# An endopeptidase and its designed minibinder, mutant by mutant

The target was an endopeptidase from Alcaligenaceae, and the sequence shown may be one domain of it.

Target sequence: MTSGHDPLDLLGQERTEAEKAEEERLAREREKSDLCVVMGSKEGRRVVWRLLEQAGIHRISFVPGDPLATAFNEGQRNLGLKLQADVEAASQKRFIDMMREAQEQKERDEQRNADRRNRSAE

The first reference was a 91-residue minibinder.

Starting binder sequence: MDEKREELQEKAIKLLVEGFKKYKKVKKEPGFENFKSPEYLAFDPEKLKKLDDEDILIWIKFRLQNALSFGDEVLKKILKEFEEVEEELLK

Co-folded model of the target and the binder:
């Protein structure tokens, strides 16, 4: 059985299935490498964490009585969860670093707020 | 202590699987067929064995919070139970 490939195409412009698969593999490896670079710094991890938080990866998407708003929230979360999965696959170590750093920042913020409340209550 | 941690990890993994099943059920609703969120939450338990004790606790807690975002009341109970065990392990 012959594919759609034209054996008389002397310019060789048609891509084979093997060439398409190799291009896809190289693109996936490049994407993974780029994510490793982004996750390699605290600044990169902060940017990724901010995007995940804004997407609502830990928030309920359901809005009672409003299926359009629910679908919108699910779309945002779906993209955020994709980013989360890609980053974890690129570097599990840096992914955990990001989570630790986010928790530490949350604890610092909570301490600052507690200190302000104590001063106001005096 | 190692036996308690392993029991917690196993329980947390089982509950992540249950949350994932429940999310798949919700995703069957009209209009949500193309969301890949359940796919993105899949994980390989063998990769967890590479993490040291502190890192695995961080990872489990993060993933339980992911699962909680689907509004599952059973997962809320598990998160509370995990937090109690985590607090004990870190004393």
């Amino acid at each position: 059985m012959t594919s759609g490939h034209d054996p008389l195409d002397l310019l060789g412009q048609e891509r084979t299935e093997a060439e398409k698969a190799e291009e896809e593999r190289l693109a996936r490896e490049r994407e993974k490498s780029d994510l490793c670079v982004v996750m390699g710094s605290k600044e990169g991890r902060r940017v990724v964490w901010r995007l995940l938080e804004q997407a609502g990866i830990h928030r309920i998407s359901f809005v009672p009585g409003d299926p359009l708003a629910t679908a919108f929230n699910e779309g945002q979360r779906n993209l955020g969860l994709k980013l989360q999965a890609d980053v974890e696959a690129a570097s599990q170590k840096r992914f955990i670093d990001m989570m630790r750093e986010a928790q530490e920042q949350k604890e610092r913020d909570e301490q600052r707020n507690a200190d302000r409340r104590n001063r106001s209550a005096e | 202590m190692d036996e308690k941690r392993e029991e917690l990890q196993e329980k947390a993994i089982k509950l992540l699987v249950e949350g994932f099943k429940k999310y798949k059920k919700v995703k069957k609703e009209p209009g949500f067929e193309n969301f890949k969120s359940p796919e993105y939450l899949a994980f390989d338990p063998e990769k967890l064995k590479k993490l040291d004790d502190e890192d695995i606790l961080i990872w489990i807690k993060f993933r339980l919070q992911n699962a909680l975002s689907f509004g599952d009341e059973v997962l809320k109970k598990i998160l509370k139970e995990f937090e109690e065990v985590e607090e004990e392990l870190l004393k």

The structures and the effects on binding described here were all computed by a prediction model, and no experiment has confirmed any of them.

## Binder loop 32 and helix 2

The first mutant was F32M/G71N, with one replacement in the loop before helix 2 and one in the loop after helix 4. It was predicted to bind far more weakly, so the reference did not change. In the reference, the binder's Phe32 packed against target Ala71 and Glu74, while Gly71 only grazed target Ile60. The model could not settle on a reliable placement for the mutant, so there were no new contacts to read. Methionine is greasy but not aromatic, and losing the flat ring may have mattered. The pairing leaves Asn71 equally open to blame.

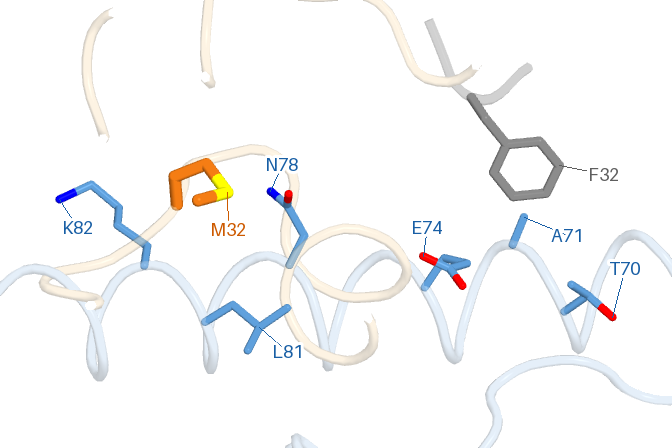
Close-up of F32M laid onto the earlier design's pose, with the old side chain in gray, the new one in orange and target residues, including Ala71, Glu74 and Asn78, in blue. Here and below, any dashes link polar atoms that lie close in one sampled model; the text counts only contacts that most of the models share.

Next came Y40A/L41Y, two neighboring replacements in helix 2. This mutant, too, was expected to be a far weaker binder, and the reference stood. Tyr40 had rested on target Asn78, Leu81 and Lys82, and Leu41 had lightly touched Leu81 and Gln84. No trustworthy pose emerged for the pair. Alanine is far smaller than tyrosine, so a plausible reading is that much of the packing at position 40 disappeared.

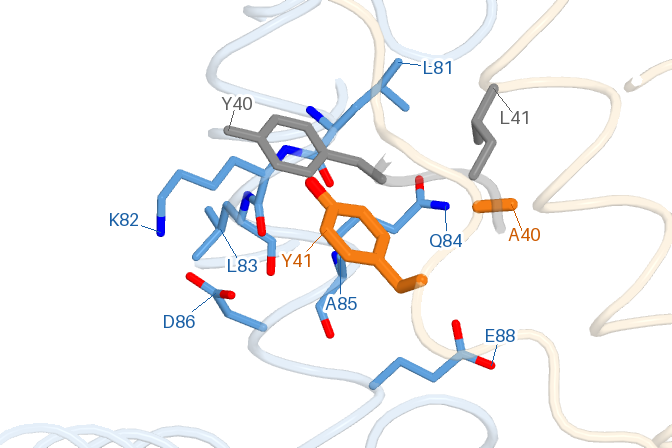
Close-up of L41Y and Y40A laid onto the earlier design's pose, with target residues including Leu81, Lys82 and Gln84.

The third mutant, Y40F/L68E, made a gentler replacement at position 40 and put an acid near the end of helix 4. Binding was again predicted to be far weaker, and the reference was kept. Phenylalanine differs from tyrosine only in lacking the hydroxyl, and the reference showed that tyrosine packing, with no hydrogen bond. Leu68 had sat lightly near target Ile60, where a charged glutamate may have been unwelcome. With no dependable pose, the contacts could not say which replacement did the harm.

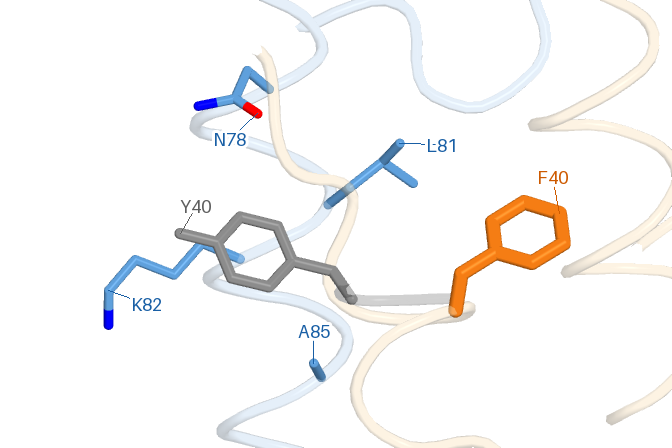
Close-up of Y40F laid onto the earlier design's pose, with target residues Asn78, Leu81, Lys82 and Ala85.

## Binder loop 51, helix 1 and the start of helix 4

In L51Q/L68W, the first replacement lay in the loop leading into helix 4 and the second near that helix's far end. The mutant was predicted to bind far more weakly and was not carried forward. Leu51 had packed on target Gln92 and Ile96, and Leu68 had made slight contact with Ile60. The model gave no firm placement for the new side chains. Glutamine is polar, so it was probably a poorer partner for Ile96, though the bulky Trp68 could have been the larger problem.

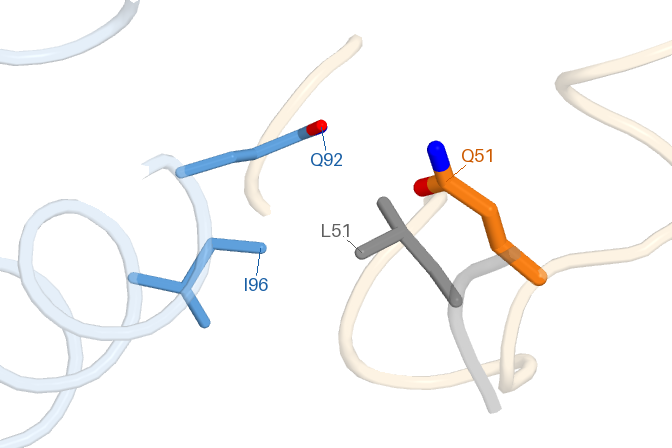
Close-up of L51Q, with target residues Gln92 and Ile96.

K36S/K47Q replaced a lysine at the start of helix 2 and another in helix 3. The prediction was much weaker binding, and the reference remained in place. Lys36 had met target Asn78 through its backbone, a contact that a new side chain need not remove, and Lys47 had merely brushed Gln92. The mutant had no confidently placed interface, and the earlier contacts do not explain so large a loss.

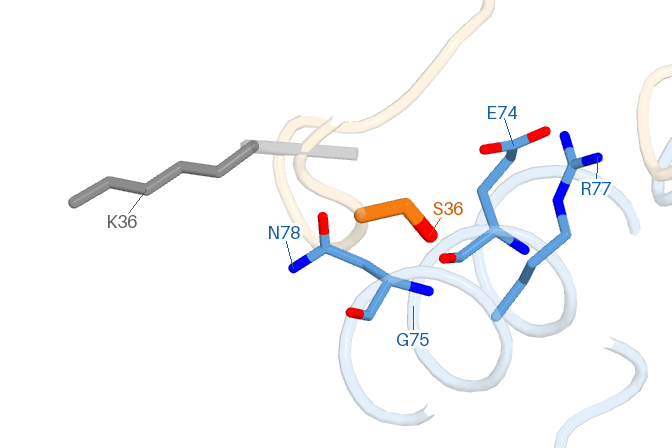
Close-up of K36S laid onto the earlier design's pose, with target residues Glu74, Gly75, Arg77 and Asn78.

K27Y/E54W changed helix 1 and the beginning of helix 4. It was expected to be a far weaker binder, so nothing was carried over. Lys27 had no lasting contact with the target in the reference, and Glu54 came only lightly near target Arg100. Tryptophan removed a negative charge close to that arginine, which may have hurt, but the model offered no secure pose to check this against.

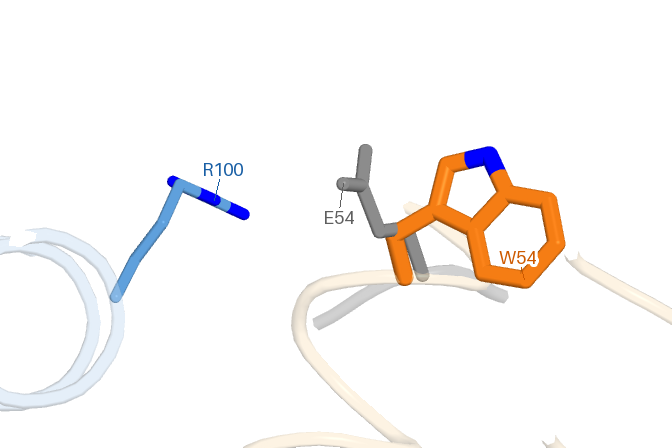
Close-up of E54W, with target residue Arg100.

## Helix 1, helix 2 and the middle of helix 4

P30K/S37H placed a lysine at the end of helix 1 and a histidine near the start of helix 2. It was predicted to bind far more tightly, and it became the new reference. Ser37 had made hydrogen bonds to target Asn78 through both its backbone and its side chain. His37 reached further: its side chain bonded to the backbones of Glu74 and Asn78 and packed on Glu74, Arg77, Asn78 and Leu81. Pro30 had touched nothing steadily, and Lys30 now came near Phe62.

There were changes elsewhere. Tyr23 gained a hydrogen bond to target Arg77, Lys27 a salt bridge with Glu74, and Trp59 packing on Glu88. Leu51 let go of Gln92, Ile58 of Ile96 and Ser69 of His58. Histidine is larger than serine and still polar, so it could both pack and hydrogen-bond here. That probably helped, although Lys30 arrived with it and the two were not separated.

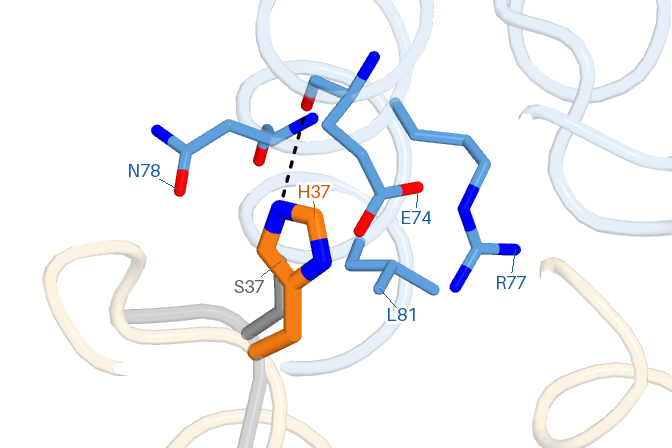
Close-up of S37H, with target residues Glu74, Arg77, Asn78 and Leu81.

W59Y/F62N then changed two residues one turn apart on helix 4. The mutant was expected to be a stronger binder, by a plain margin, and it replaced the reference. Trp59 had hydrogen-bonded to target Glu88 and packed on Glu88, Phe95, Ile96 and Met99. Tyr59 kept the hydrogen bond and the packing on Glu88 and Phe95. Phe62 had packed widely, on target Trp49, Ile57, His58, Gln84, Phe95 and Met99, with a backbone hydrogen bond to His58. Asn62 kept only Met99 as a packing partner, but its side chain hydrogen-bonded to His58 and Gln84.

Lys30 now packed on Phe62, Leu51 regained Gln92 and Ile58 regained Ile96, while Asn66 lost its hydrogen bond to His58. A likely reason for the gain is that polar asparagine suited polar His58 and Gln84, though Tyr59 may share the credit.

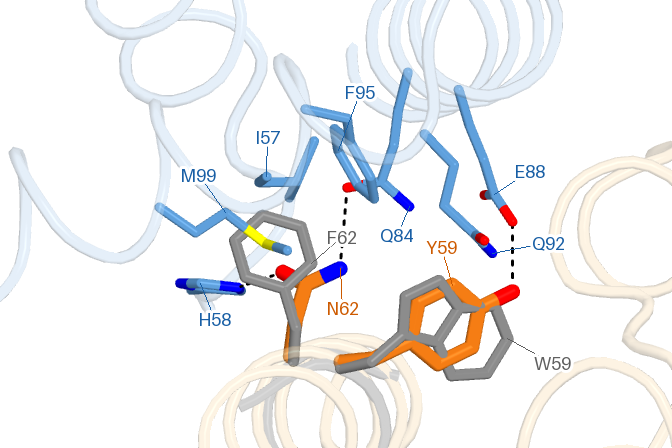
Close-up of F62N and W59Y, with target residues including His58, Gln84, Glu88, Phe95 and Met99.

## Helix 2 and the polar face of helix 4

Y40D/G71F returned to position 40 and to the loop after helix 4. Predicted binding was far weaker, and the reference held. Tyr40 now packed on target Leu81, Lys82 and Ala85, whereas Asp40 held no steady contact at all. Phe71 did pack on Ile60, Phe35 gained Ala71 and Asn66 gained Leu81. Against that, Phe35 lost Gly75, and His37 lost its hydrogen bonds to the backbones of Glu74 and Asn78. Aspartate is small and charged, which probably made it a poor stand-in for an aromatic ring beside Leu81 and Ala85.

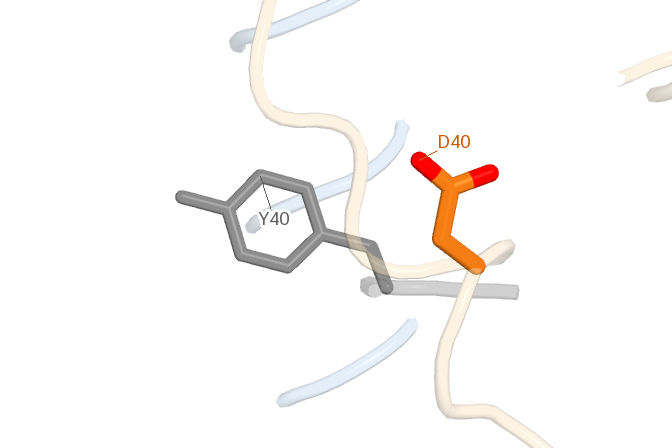
Close-up of Y40D with the old binder laid onto the new pose, where no target residue is close enough to be drawn.

N62L/Q65N tested a greasy residue at position 62 and a shorter amide one turn further along. It was predicted to bind more weakly, and the reference was retained. Leu62 packed on target His58, Phe95 and Met99 but gave up both of Asn62's hydrogen bonds, to His58 and Gln84. Gln65 had packed on His58, and Asn65 made no steady contact. Tyr23 also lost Arg77, Leu51 lost Gln92 and Ile58 lost Ile96. Leucine's side chain cannot hydrogen-bond, which may explain part of the drop.

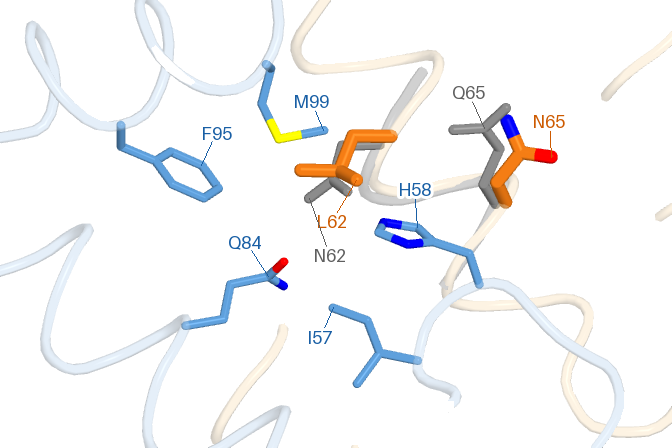
Close-up of N62L and Q65N, with target residues Ile57, His58, Gln84, Phe95 and Met99.

D55F/N66Q made replacements near both ends of helix 4. This mutant was expected to be a weaker binder and was set aside. Asp55 had formed salt bridges with target Lys93 and Arg100 and packed on Ile96. Phe55 packed on Glu88, Gln92 and Ile96, with no polar contact to Arg100. Gln66 hydrogen-bonded to His58 and Gln84, packed on His58 and Leu81, and kept the backbone bond to Arg77, but lost Asn66's side-chain bond to the backbone of Ile57.

Elsewhere, Phe35 lost Gly75, Leu51 lost Ile96 and Ile58 lost Arg100. Phenylalanine's inability to pair with Arg100 may have contributed, but Gln66 clouds the reading.

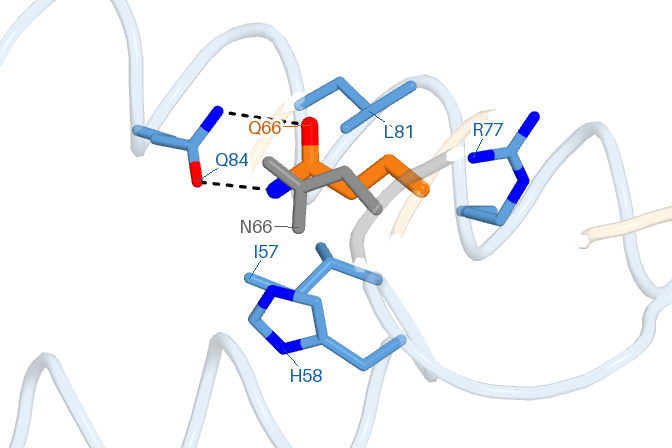
Close-up of N66Q, with target residues Ile57, His58, Arg77, Leu81 and Gln84.

## The end of helix 4 and the loop that follows

R63L/S69A removed a charge from helix 4 and a hydroxyl from the loop after it. Binding was predicted to be far weaker, so the reference was unchanged. Arg63 had formed a salt bridge with target Glu88. Ser69 had paired its backbone with those of Ser61 and Phe62, and its side chain had hydrogen-bonded to Arg77. The model found no convincing pose for the mutant. Leucine cannot carry the salt bridge and alanine cannot supply the hydroxyl, so either loss could plausibly have counted.

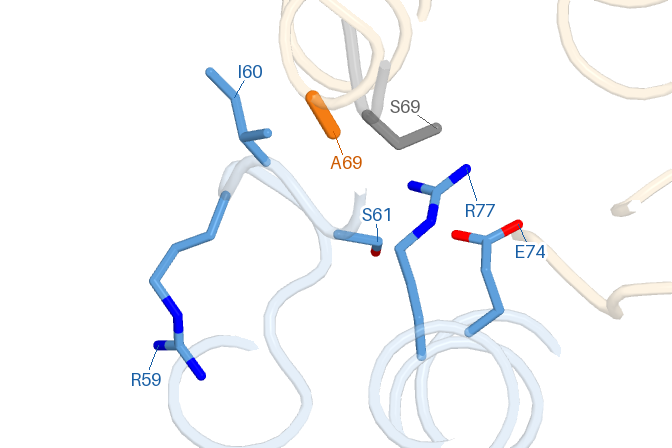
Close-up of S69A laid onto the earlier design's pose, with target residues including Ser61, Glu74 and Arg77.

F32A/N66D combined a cut-back ring in the loop before helix 2 with an acid on helix 4. It was expected to be a far weaker binder, and the reference carried on. Phe32 had packed on target Thr70 and Ala71. Asn66 had used its side chain to bond to the backbone of Ile57 and to Gln84, and its backbone to bond to Arg77. No sound placement came back. Alanine leaves little to pack with, and aspartate swaps a neutral amide for a charge, so either change could have been costly.

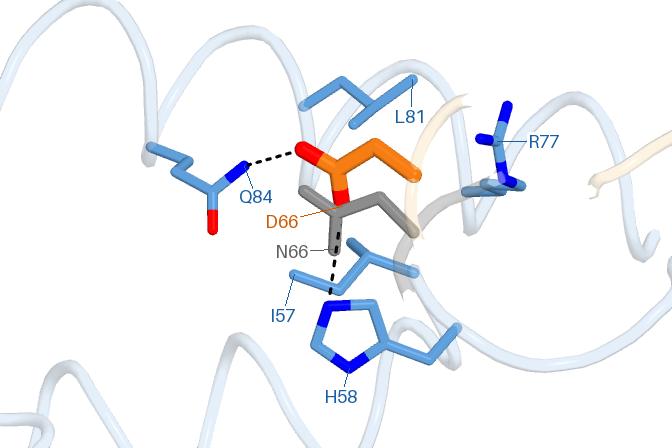
Close-up of N66D, with target residues Ile57, His58, Arg77, Leu81 and Gln84.

## Position 40 and the edges of the interface

Y40Q/L68I paired a polar replacement in helix 2 with a change of shape in helix 4. The mutant was predicted to bind more weakly, and the reference stayed. Gln40 hydrogen-bonded to the backbone of target Leu81 and packed on Lys82 and Ala85, but lost the packing on Leu81. Ile68 lightly touched His58 and Ile60, much as Leu68 had touched Ile60. Phe32 gained Glu74, while Lys27 lost its salt bridge with Glu74 and His37 lost both its packing on that residue and its bond to the backbone there. The new hydrogen bond apparently did not make up for the missing ring and these other losses.

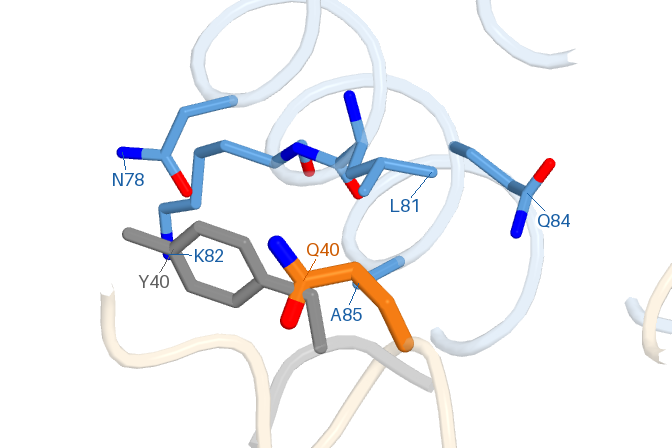
Close-up of Y40Q, with target residues Asn78, Leu81, Lys82, Gln84 and Ala85.

K30M/D55S took a charge from helix 1 and another from helix 4. Predicted binding was essentially unchanged, and the mutant was not carried forward. Met30 packed on target Phe62 just as Lys30 had. Ser55 lost the salt bridges to Lys93 and Arg100, yet still packed on Ile96 and hydrogen-bonded to Arg100. Phe32 also gained Glu74. The contacts that survived probably account for the small effect.

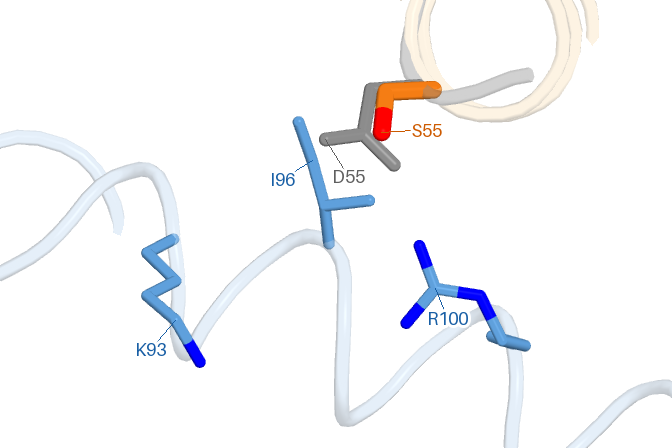
Close-up of D55S, with target residues Lys93, Ile96 and Arg100.

K30G/Y40L stripped the side chain at position 30 and put an aliphatic one at position 40. It was expected to be a far weaker binder, leaving the reference as it was. Gly30 lost Phe62, as expected of a residue with no side chain. Leu40, however, still packed on target Leu81, Lys82 and Ala85, so its own contacts do not explain the fall. Asn66 gained Leu81, but Tyr23 lost Arg77, and His37 lost its hydrogen bonds to both the backbone and the side chain of Glu74.

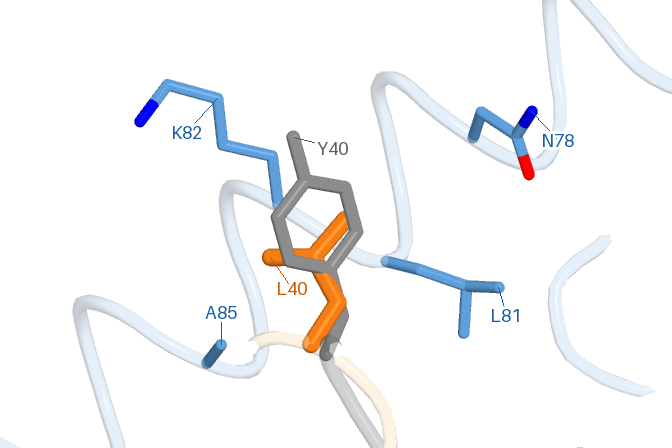
Close-up of Y40L, with target residues Asn78, Leu81, Lys82 and Ala85.

Y23W/Y40F exchanged two tyrosines for other aromatics. The prediction was far weaker binding, and the reference survived. Tyr23 had hydrogen-bonded to target Arg77, which Trp23 only skimmed. Phe40 packed on Leu81 alone, without Lys82 or Ala85. Phe32 gained Glu74, Lys36 a backbone bond to Asn78 and Asn66 a bond to His58, while Lys27 lost Glu74 and His37 lost a hydrogen bond to Asn78. Aromatic character alone was evidently not enough across this pair, though the two effects cannot be separated.

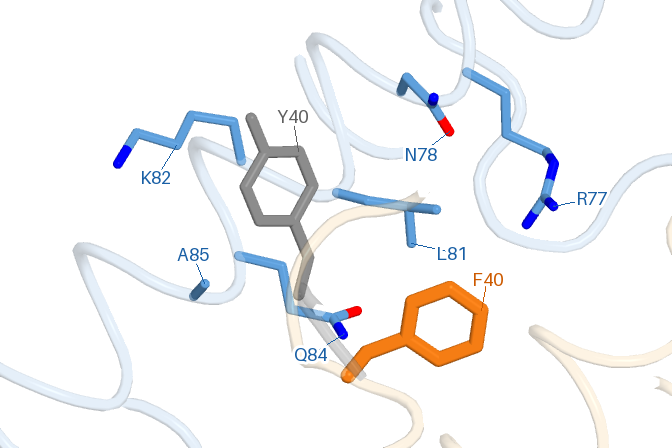
Close-up of Y40F, with target residues including Arg77, Leu81, Lys82 and Ala85.

## Binder loop 69 to 70

S69F/F70Q exchanged the character of two adjacent loop residues. It was predicted to bind far more weakly, and the reference was not replaced. Ser69 had paired with the backbones of target Ser61 and Phe62 and had both packed on and hydrogen-bonded to Arg77. Phe69 only skirted Ser61 and Glu74. Phe70 had packed on Phe62, Thr70 and Glu74, whereas Gln70 packed on Ile60. Lys36 and Tyr40 each gained Asn78, but His37 lost a hydrogen bond to it and Gln65 lost His58. Phenylalanine has no hydroxyl to offer Arg77, which probably explains part of the loss.

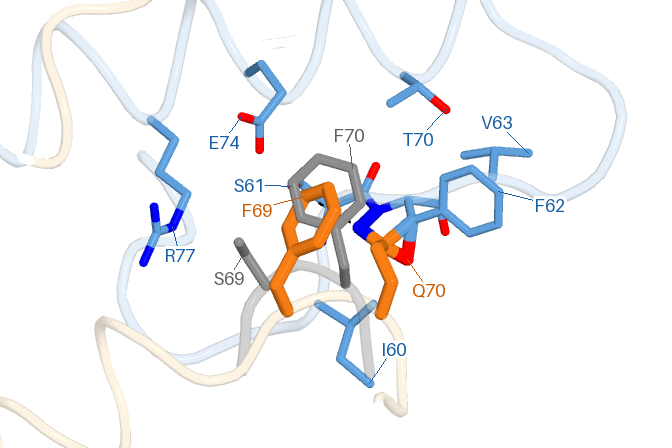
Close-up of S69F and F70Q, with target residues including Ser61, Phe62, Thr70, Glu74 and Arg77.

## The whole complex

The overall best was the reference set by W59Y/F62N, which also carried P30K/S37H. It was predicted to bind far more tightly than the starting binder.

Final binder sequence: MDEKREELQEKAIKLLVEGFKKYKKVKKEKGFENFKHPEYLAFDPEKLKKLDDEDILIYIKNRLQNALSFGDEVLKKILKEFEEVEEELLK

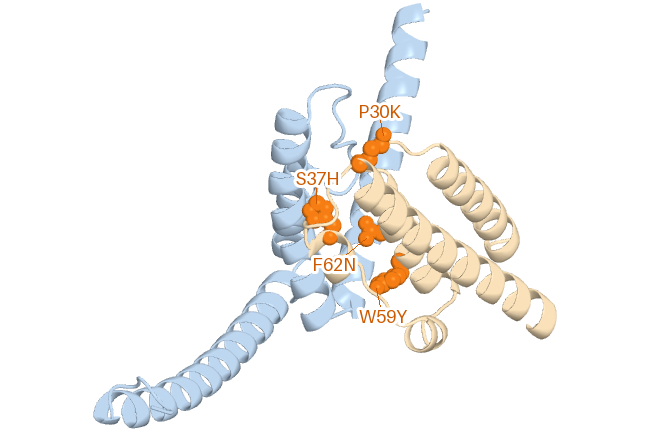
The whole final complex, with the target in pale blue, the binder in pale orange and the side chains that differ from the start as orange spheres.

## What this target wants from a binder

The predictions favor a polar side chain with some bulk at position 37, where histidine could grip Glu74 and Asn78 and also pack, though its gain came together with Lys30. At position 40 they favor tyrosine. Alanine, phenylalanine, aspartate, glutamine and leucine all fared worse there, always with a partner replacement, and the contacts never showed what the hydroxyl contributes.

On helix 4, asparagine at 62 was preferred to phenylalanine and later to leucine, in keeping with polar His58 and Gln84 opposite. Tyrosine at 59 arrived with it and kept the bond to Glu88. Asparagine at 66 outdid glutamine and aspartate, and arginine at 63 matched Glu88, though these too were tested only in pairs. Position 55 looked more forgiving: serine, still bonded to Arg100, was tolerated, while phenylalanine belonged to a weaker mutant.

Around the edges, the predictions favor phenylalanine at 32 and 70, leucine at 51 and serine at 69. Position 30 accepted lysine or methionine, both of which reach Phe62, but glycine appeared in a much weaker mutant. The things to avoid are a small or charged residue in place of Tyr40, a greasy one at 62, and the loss of polar partners for Arg77 and Glu88. Because every mutant carried two replacements, each of these lessons is a lead to test singly.